# Fitting a nanobody to a bacterial VOC domain-containing protein

The surface covered by this nanobody lies across two helices of a bacterial VOC domain-containing protein and the loops beside them. Small alanine and glycine residues leave room for close packing, while an arginine on one helix and a glutamate on the other offer charged partners.

Target sequence: MIKSMWFNLHVKDLNRSEAFYRALGFEINHNPEMLDKMVGIKIGNTIVILIENNHFEAVTKDTVTSNANETIISLGVNTNEEVDQLIESVESAGGTILEKPCVKQGYYGAMFADPDGHKFNFLVC

Starting nanobody: QVQLQESGGGLVQPGGSLRLSCAASGFKFRIYLMSWVRQAPGEGREWVSDIGGPSNAGFYADSVKGRFTIARDNVKNTLYLLMDSLKSDDTAVYYCARVTISSSSSSSGVNYHWGQGTQVTVSS

Here is the predicted structure of the unmutated complex.
């Protein structure tokens, strides 16, 4: 039986990506045996593993490509003010704002990409 | 102009404590990841601690975890490093830095705007 699920994201530069997620306040977890190959981050209740591109390619036996429109990771937050504050840091932290804070489909949110182009949005829920 | 001015360094005995301050001006302090980085004589710069703007979450190198505390005052635009249980290994120039991360694909991706530095000397 399937017991759990988590995500793995390819990244070009672990230090760059780690700094981005630190800037947004996510908890960082290191495995001492894998320090230059991957780093774990806690996003809410989910673990996401950032895997350096060469190691990611070795695991999948395929080349990494930018796929700008395959998935969106949605991040639930408590208040509009939290969305506004977090999105202000995205560009200085190395991300790209894809949609400034606004109401869509009854939810206040914003959309961004991380330094490697992985898409996220914040949603007040 | 981005300006960062460190203060609070000095000579302290092993086991002692020190509080570093960094006055920031010329940018929107509250939204940036801020960092302390140190450089011992004859060595490269070593990351010590970061603190996020909106989250106010602090992060630490293993060598200082449990002994150092990073804090910020977004009203006074001031970054702090509270250093306890100081060791001789902590002797270094301590730099305050504003951290920006390039979205372009340079290999480091992390850029620093440095302050002038403040000397911390831990001597037995």
């Amino acid at each position: 039986m399937i017991k759990s699920m988590w995500f793995n994201l390819h990244v070009k530069d672990l230090n760059r990506s780690e700094a981005f997620y630190r800037a947004l306040g996510f908890e960082i977890n290191h495995n001492p045996e894998m320090l230059d190959k991957m780093v774990g981050i806690k996003i809410g209740n989910t673990i996401v593993i950032l895997i350096e591109n060469n190691h990611f390619e070795a695991v999948t036996k395929d080349t990494v490509t930018s796929n700008a429109n395959e998935t969106i990771i949605s991040l639930g937050v408590n208040t509009n003010e939290e969305v506004d504050q977090l999105i202000e840091s995205v560009e200085s932290a190395g991300g790209t704002i894809l949609e400034k804070p606004c109401v869509k489909q009854g939810y206040y949110g914003a959309m961004f990409a991380d330094p490697d182009g992985h898409k996220f949005n914040f949603l007040v829920c | 102009q981005v300006q960062l001015q460190e203060s609070g360094g000095g000579l302290v005995q092993p086991g002692g404590s020190l509080r570093l301050s960094c006055a920031a001006s010329g940018f929107k302090f509250r939204i940036y990841l801020m960092s302390w980085v140190r450089q011992a004589p004859g060595e490269g710069r070593e990351w010590v601690s970061d603190i996020g703007g909106p989250s106010n979450a602090g992060f630490y190198a293993d060598s200082v975890k449990g002994r150092f505390t990073i804090a910020r005052d977004n009203v006074k635009n001031t970054l702090y490093l509270l250093m306890d249980s100081l060791k001789s290994d902590d002797t270094a120039v301590y730099y305050c830095a504003r951290v920006t991360i390039s979205s372009s694909s340079s290999s480091s991706g992390v850029n620093y705007h440095w302050g002038q530095g403040t000397q911390v000397t831990v001597s037995s």

Residues are numbered sequentially along each chain, without an antibody numbering scheme. At the outset, the binder surrounds target Arg22 with Leu33, Trp47, Phe59 and a salt bridge from Asp50. On the other helix, binder Lys28 pairs with target Glu88, and binder Ile31, Tyr32 and Pro54 rest along the surface. Binder Ile101, in the third binding loop (CDR3), touches both helices.

All structures and binding effects described here are computed rather than measured, and may be mistaken. Each round mutates the parent, the best binder so far, and is compared with it.

1. Asparagine in place of Lys28, together with leucine in place of Ile101, is far inferior by the score. In the parent, Lys28 forms a salt bridge with target Glu88, while Ile101 lies against target Arg16, Ala19, Ala93 and Gly94. Asparagine removes the charge and leucine moves a side-chain branch, so either could disturb the fit. The variant cannot be placed reliably on the target, and the two effects cannot be separated.

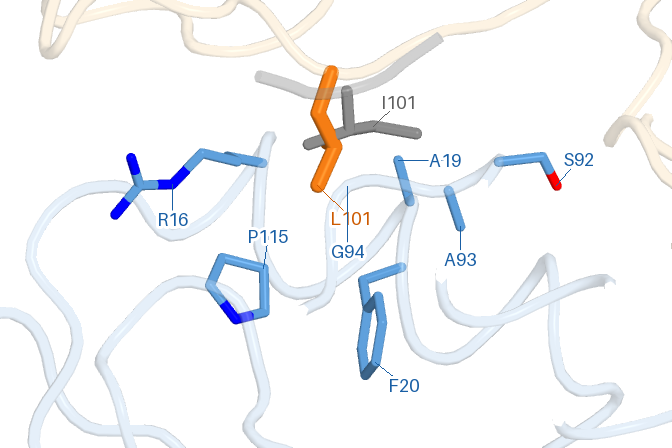
Leucine in place of binder Ile101, with the old side chain gray, the new one orange and target residues, including Arg16, Ala19 and Ala93, blue. Here and below, any dashes link polar atoms that lie close in one sampled model; the text goes by what most predictions agree on, which may be fewer bonds.

2. Histidine in place of Tyr32 and leucine in place of Asp50 give a design that scores as far inferior. Tyr32 normally rests on target Ser92, and Asp50 balances the charge of target Arg22. No dependable complex emerges. Leaving a surrounded arginine without its acidic partner is a plausible cost, although the smaller ring at position 32 may share the blame.

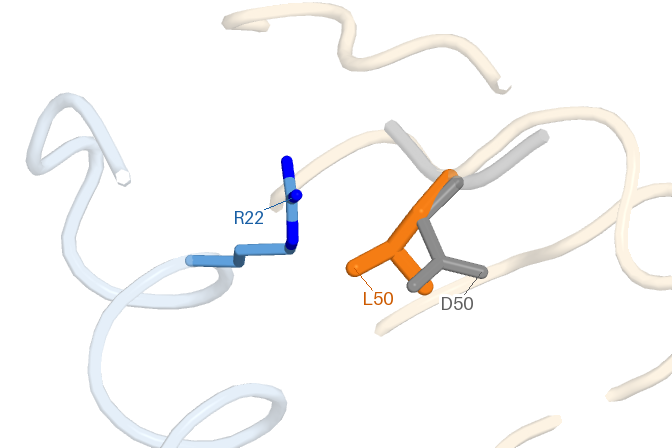
Leucine in place of binder Asp50, beside target Arg22.

3. With leucine in place of Ser103, the design is far inferior by the score. This CDR3 serine only grazes target Arg16, Gly94 and Pro115. A larger, hydrophobic group may fit poorly at this partly polar edge, but the variant's position is too uncertain to show it.

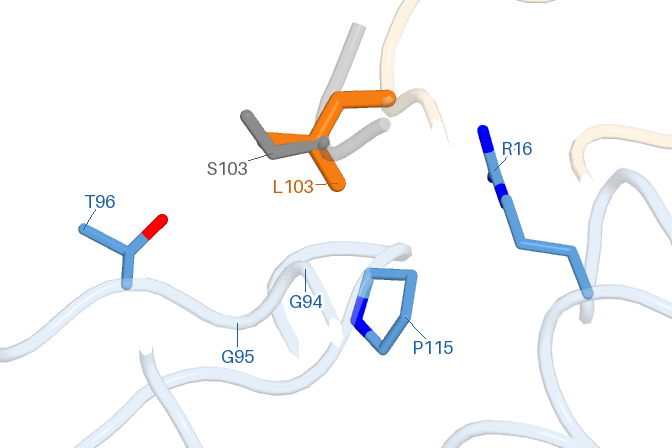
Leucine in place of binder Ser103, near target Arg16, Gly94 and Pro115.

4. Leucine in place of Pro54 is inferior by the score. The proline, in CDR2, sits against target Gln85 and Leu86, whereas the leucine variant has no well-defined placement. Both residues are nonpolar, which suggests that proline's compact shape or its restraint on the backbone is what matters.

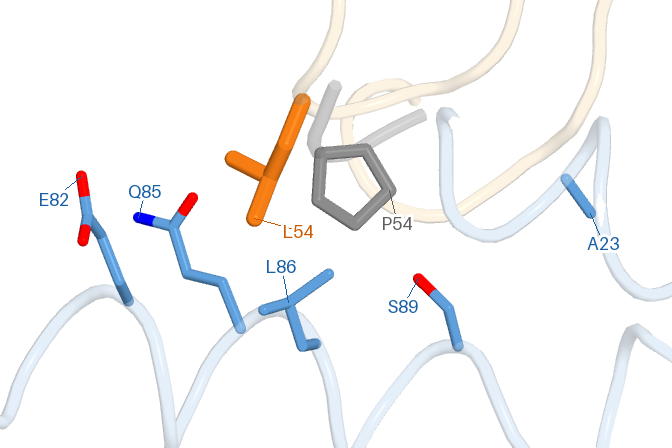
Leucine in place of binder Pro54, with target Ala23, Gln85, Leu86 and Ser89.

5. Aspartate in place of Gly109 leaves the score essentially unchanged. The CDR3 glycine brushes target Asp13 and Arg16. An acid could in principle pair with that arginine, but this one makes no lasting target contact. Binder Pro54 gains packing on target Leu24 without evident benefit, and the parent is retained.

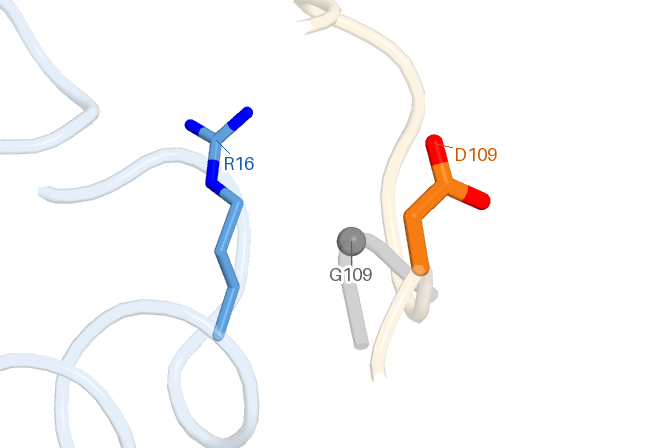
Aspartate in place of binder Gly109, with target Arg16.

6. Putting aspartate in place of Ser103 makes the design inferior by the score. The serine lies just within reach of target Arg16, yet offering a negative charge yields no trustworthy model of the complex. Proximity to an arginine does not ensure a useful salt bridge.

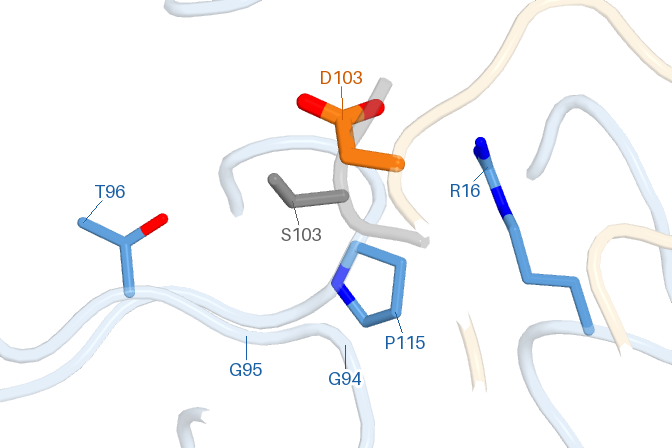
Aspartate in place of binder Ser103, near target Arg16, Gly94 and Pro115.

7. Tyrosine in place of Ser104 proves far inferior by the score. The serine has only glancing contact with target Arg16, and the variant cannot be positioned with confidence. That small contact does not explain so large a loss; the bulky ring may alter the shape of CDR3.

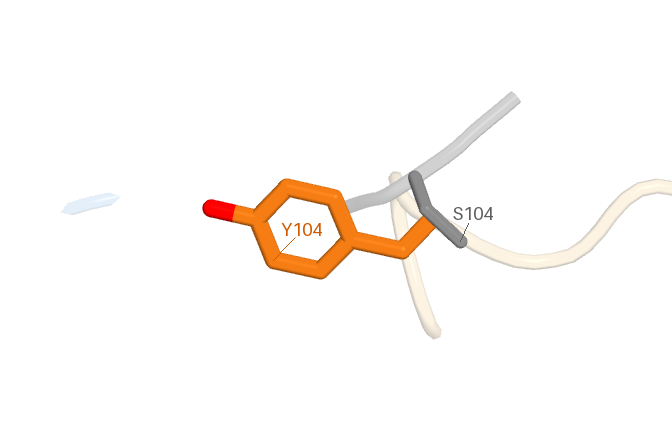
Tyrosine in place of binder Ser104, with no target residue close enough to draw.

8. Histidine in place of Ser103 scores as inferior to the parent. The serine's light contacts with target Arg16, Gly94 and Pro115 give way to an uncertain arrangement. Hydrophobic, acidic and now polar aromatic replacements all lose ground here. Each is larger than serine, so limited room is a reasonable inference.

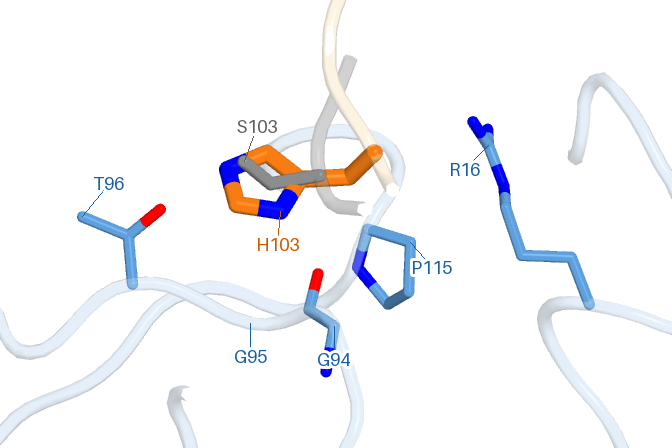
Histidine in place of binder Ser103, near target Arg16, Gly94 and Pro115.

9. Lysine in place of Ser108 is about level with the parent by the score. Neither residue keeps contact with the target, so the added length and charge probably lie in solvent. The starting design remains the parent.

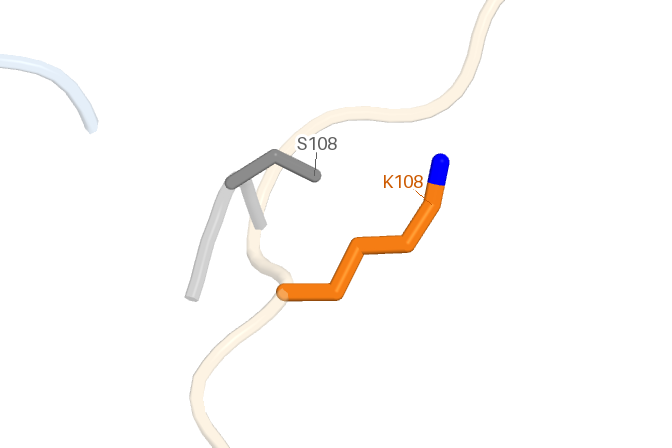
Lysine in place of binder Ser108, with the old binder laid onto the new pose and no target residue near enough to draw.

10. Proline in place of Ile101 is superior by the score. Proline keeps the packing on target Ala93 and Gly94, but gives up that on target Arg16 and Ala19, along with a hydrogen bond between the binder's backbone and that of target Ser92. Elsewhere, binder Ile31 settles against target Ser92, binder Pro54 meets target Leu24, and binder Ser108 gains a backbone hydrogen bond to target Asn15. The ring may hold CDR3 in a shape that improves the wider fit despite these local losses. This variant becomes the parent.

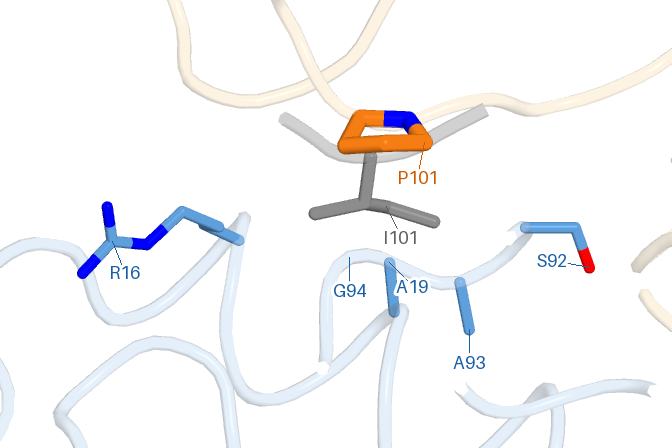
Proline in place of binder Ile101, with target Arg16, Ala19, Ser92, Ala93 and Gly94.

11. With asparagine in place of Gly109, the result is inferior by the score. Asparagine presses against target Asp13 and Arg16, which glycine only skims. However, binder Pro54 loses its packing on target Gln85, and the bond from binder Ser108 to target Asn15 disappears. Closer contact at one edge seems to come at the expense of the fit elsewhere.

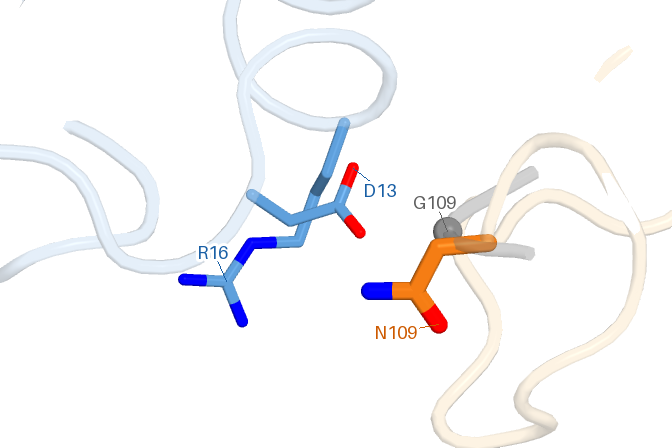
Asparagine in place of binder Gly109, beside target Asp13 and Arg16.

12. Arginine in place of Lys28 makes no appreciable difference to the score. Both side chains reach from CDR1 to form a salt bridge with target Glu88, suggesting that either positive group serves. Binder Pro54 no longer rests on target Gln85, and the mutation is not carried forward.

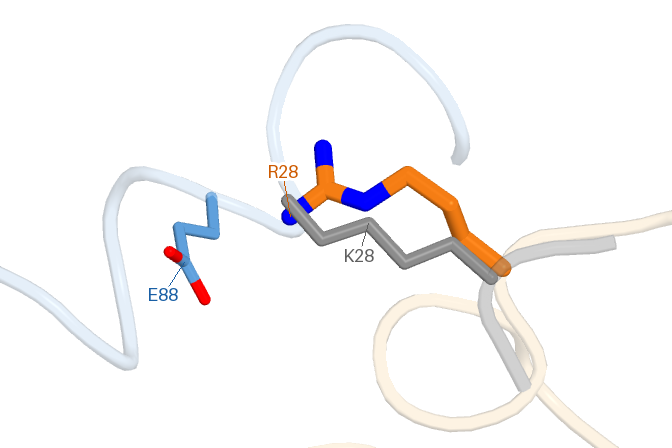
Arginine in place of binder Lys28, beside target Glu88.

13. Methionine in place of Gly52 is far inferior by the score. This CDR2 glycine makes faint contact with target Arg22 and Ala23, and the variant has no reliable placement. Since glycine lacks a side chain, faint contact need not mean spare room: methionine may crowd the helix.

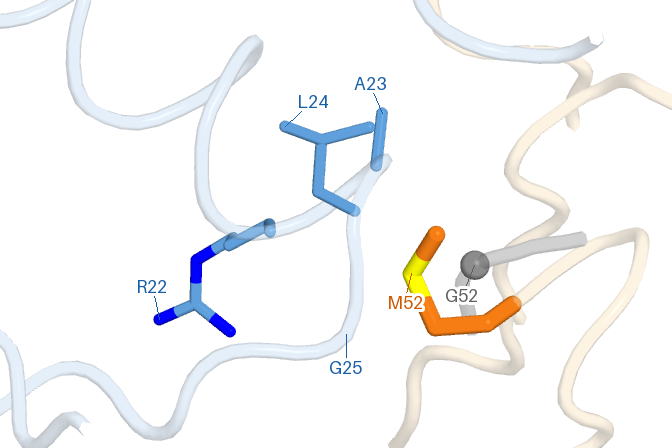
Methionine in place of binder Gly52, with target Arg22, Ala23, Leu24 and Gly25.

14. Tyrosine in place of Gly52 also scores as far inferior. Again the glycine's approach to target Arg22 and Ala23 is replaced by a poorly defined complex. A flexible chain and an aromatic ring fare alike, pointing to a need for small size or for backbone angles that favor glycine.

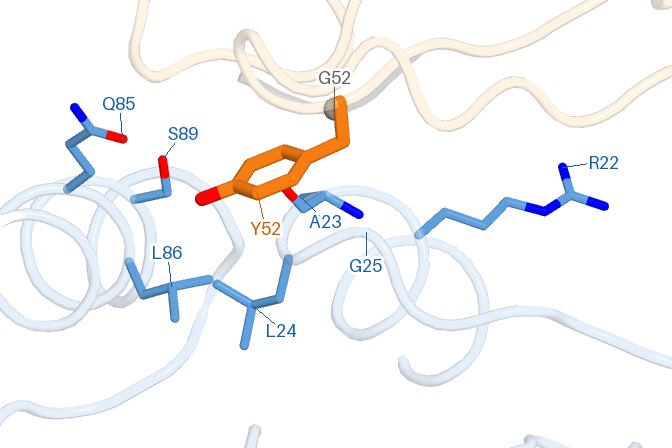
Tyrosine in place of binder Gly52, laid onto the parent's pose near target Arg22, Ala23, Gln85 and Leu86.

15. Glutamate in place of Leu33, combined with glutamine in place of Pro101, is far inferior by the score. In the parent, Leu33 covers target Ala19, Arg22 and Ala23, and Pro101 covers target Ala93 and Gly94. The new contacts cannot be established. Burying an acid against alanines could be costly even with an arginine nearby, as could releasing proline's restraint, but this round isolates neither.

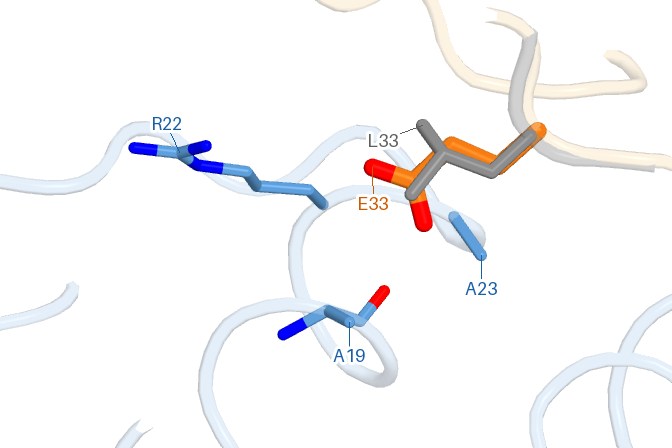
Glutamate in place of binder Leu33, laid onto the parent's pose beside target Ala19, Arg22 and Ala23.

16. Tyrosine in place of Phe59 and arginine in place of Ser107 together make the design superior by the score. In this parent, Phe59 of CDR2 lies on target Arg22, Phe26 and Glu27. Tyrosine lies on target Arg22, Phe26 and Ile28 and adds a hydrogen bond to the Phe26 backbone, a natural use for its hydroxyl beside a loop. In CDR3, Arg107 just reaches target Asn15, where serine has no persistent contact, while binder Ser108 loses its bond to that asparagine. The tyrosine's bond is an attractive explanation, but the gain belongs to the pair, and both enter the parent.

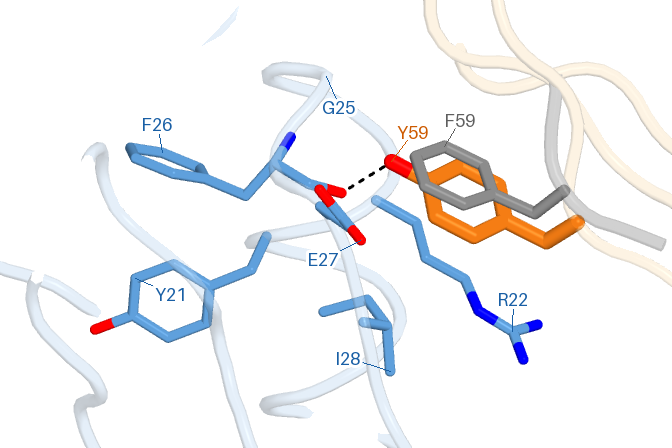
Tyrosine in place of binder Phe59, with target Arg22, Phe26, Glu27 and Ile28.

17. Alanine in place of Gly58 is superior by the score and is kept. Neither residue holds a contact with the target. Neighboring binder Ala57 regains packing on target Gly25, and binder Ser108 recovers its backbone hydrogen bond to target Asn15, while binder Pro54 loses packing on target Leu24 and Leu86. This exchange does not clearly explain the gain. Alanine may act indirectly by limiting the flexibility of CDR2.

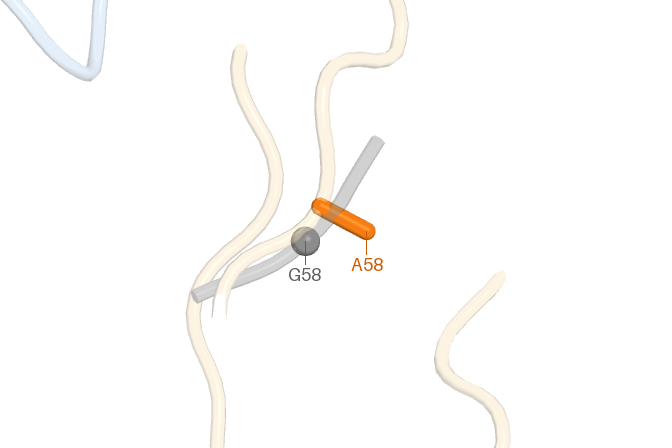
Alanine in place of binder Gly58, with no target residue close enough to draw.

The best design carries alanine in place of Gly58, tyrosine in place of Phe59, proline in place of Ile101 and arginine in place of Ser107. It is far superior to the start by the score, and its interface is predicted with confidence.

Final nanobody: QVQLQESGGGLVQPGGSLRLSCAASGFKFRIYLMSWVRQAPGEGREWVSDIGGPSNAAYYADSVKGRFTIARDNVKNTLYLLMDSLKSDDTAVYYCARVTPSSSSSRSGVNYHWGQGTQVTVSS

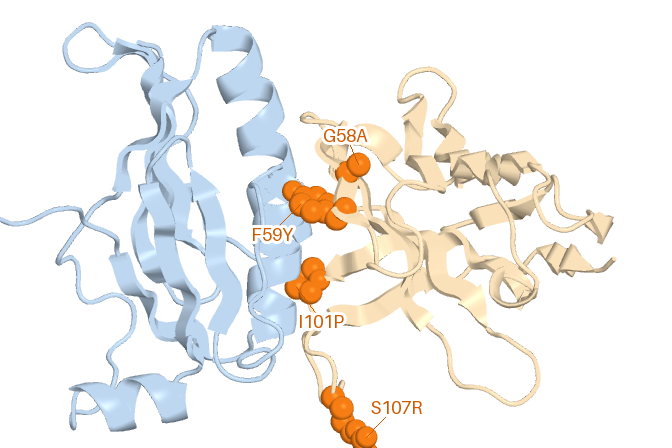
The whole final complex, with the target pale blue, the binder pale orange and the side chains that differ from the start as orange spheres.

The predictions favor a binder that encloses target Arg22, using an acid at position 50 and the nonpolar surfaces of Leu33, Trp47 and an aromatic ring at 59. Tyrosine there, favored in company with binder Arg107, also bonds to the backbone of target Phe26. On the other helix, target Glu88 accepts lysine or arginine at binder position 28 and pairs with binder Arg30 in the final model, while binder Ile31 and Tyr32 cover target Ser92.

Around these contacts, the predictions favor compact binder residues: proline at 54 and 101, alanine at 58, glycine at 52, and serine at 103 and 104. They argue against added bulk at 52, 103 and 104, against leucine at 54 and asparagine at 109, and, on the weaker evidence of paired mutations, against removing the salt bridges or placing an acid at 33.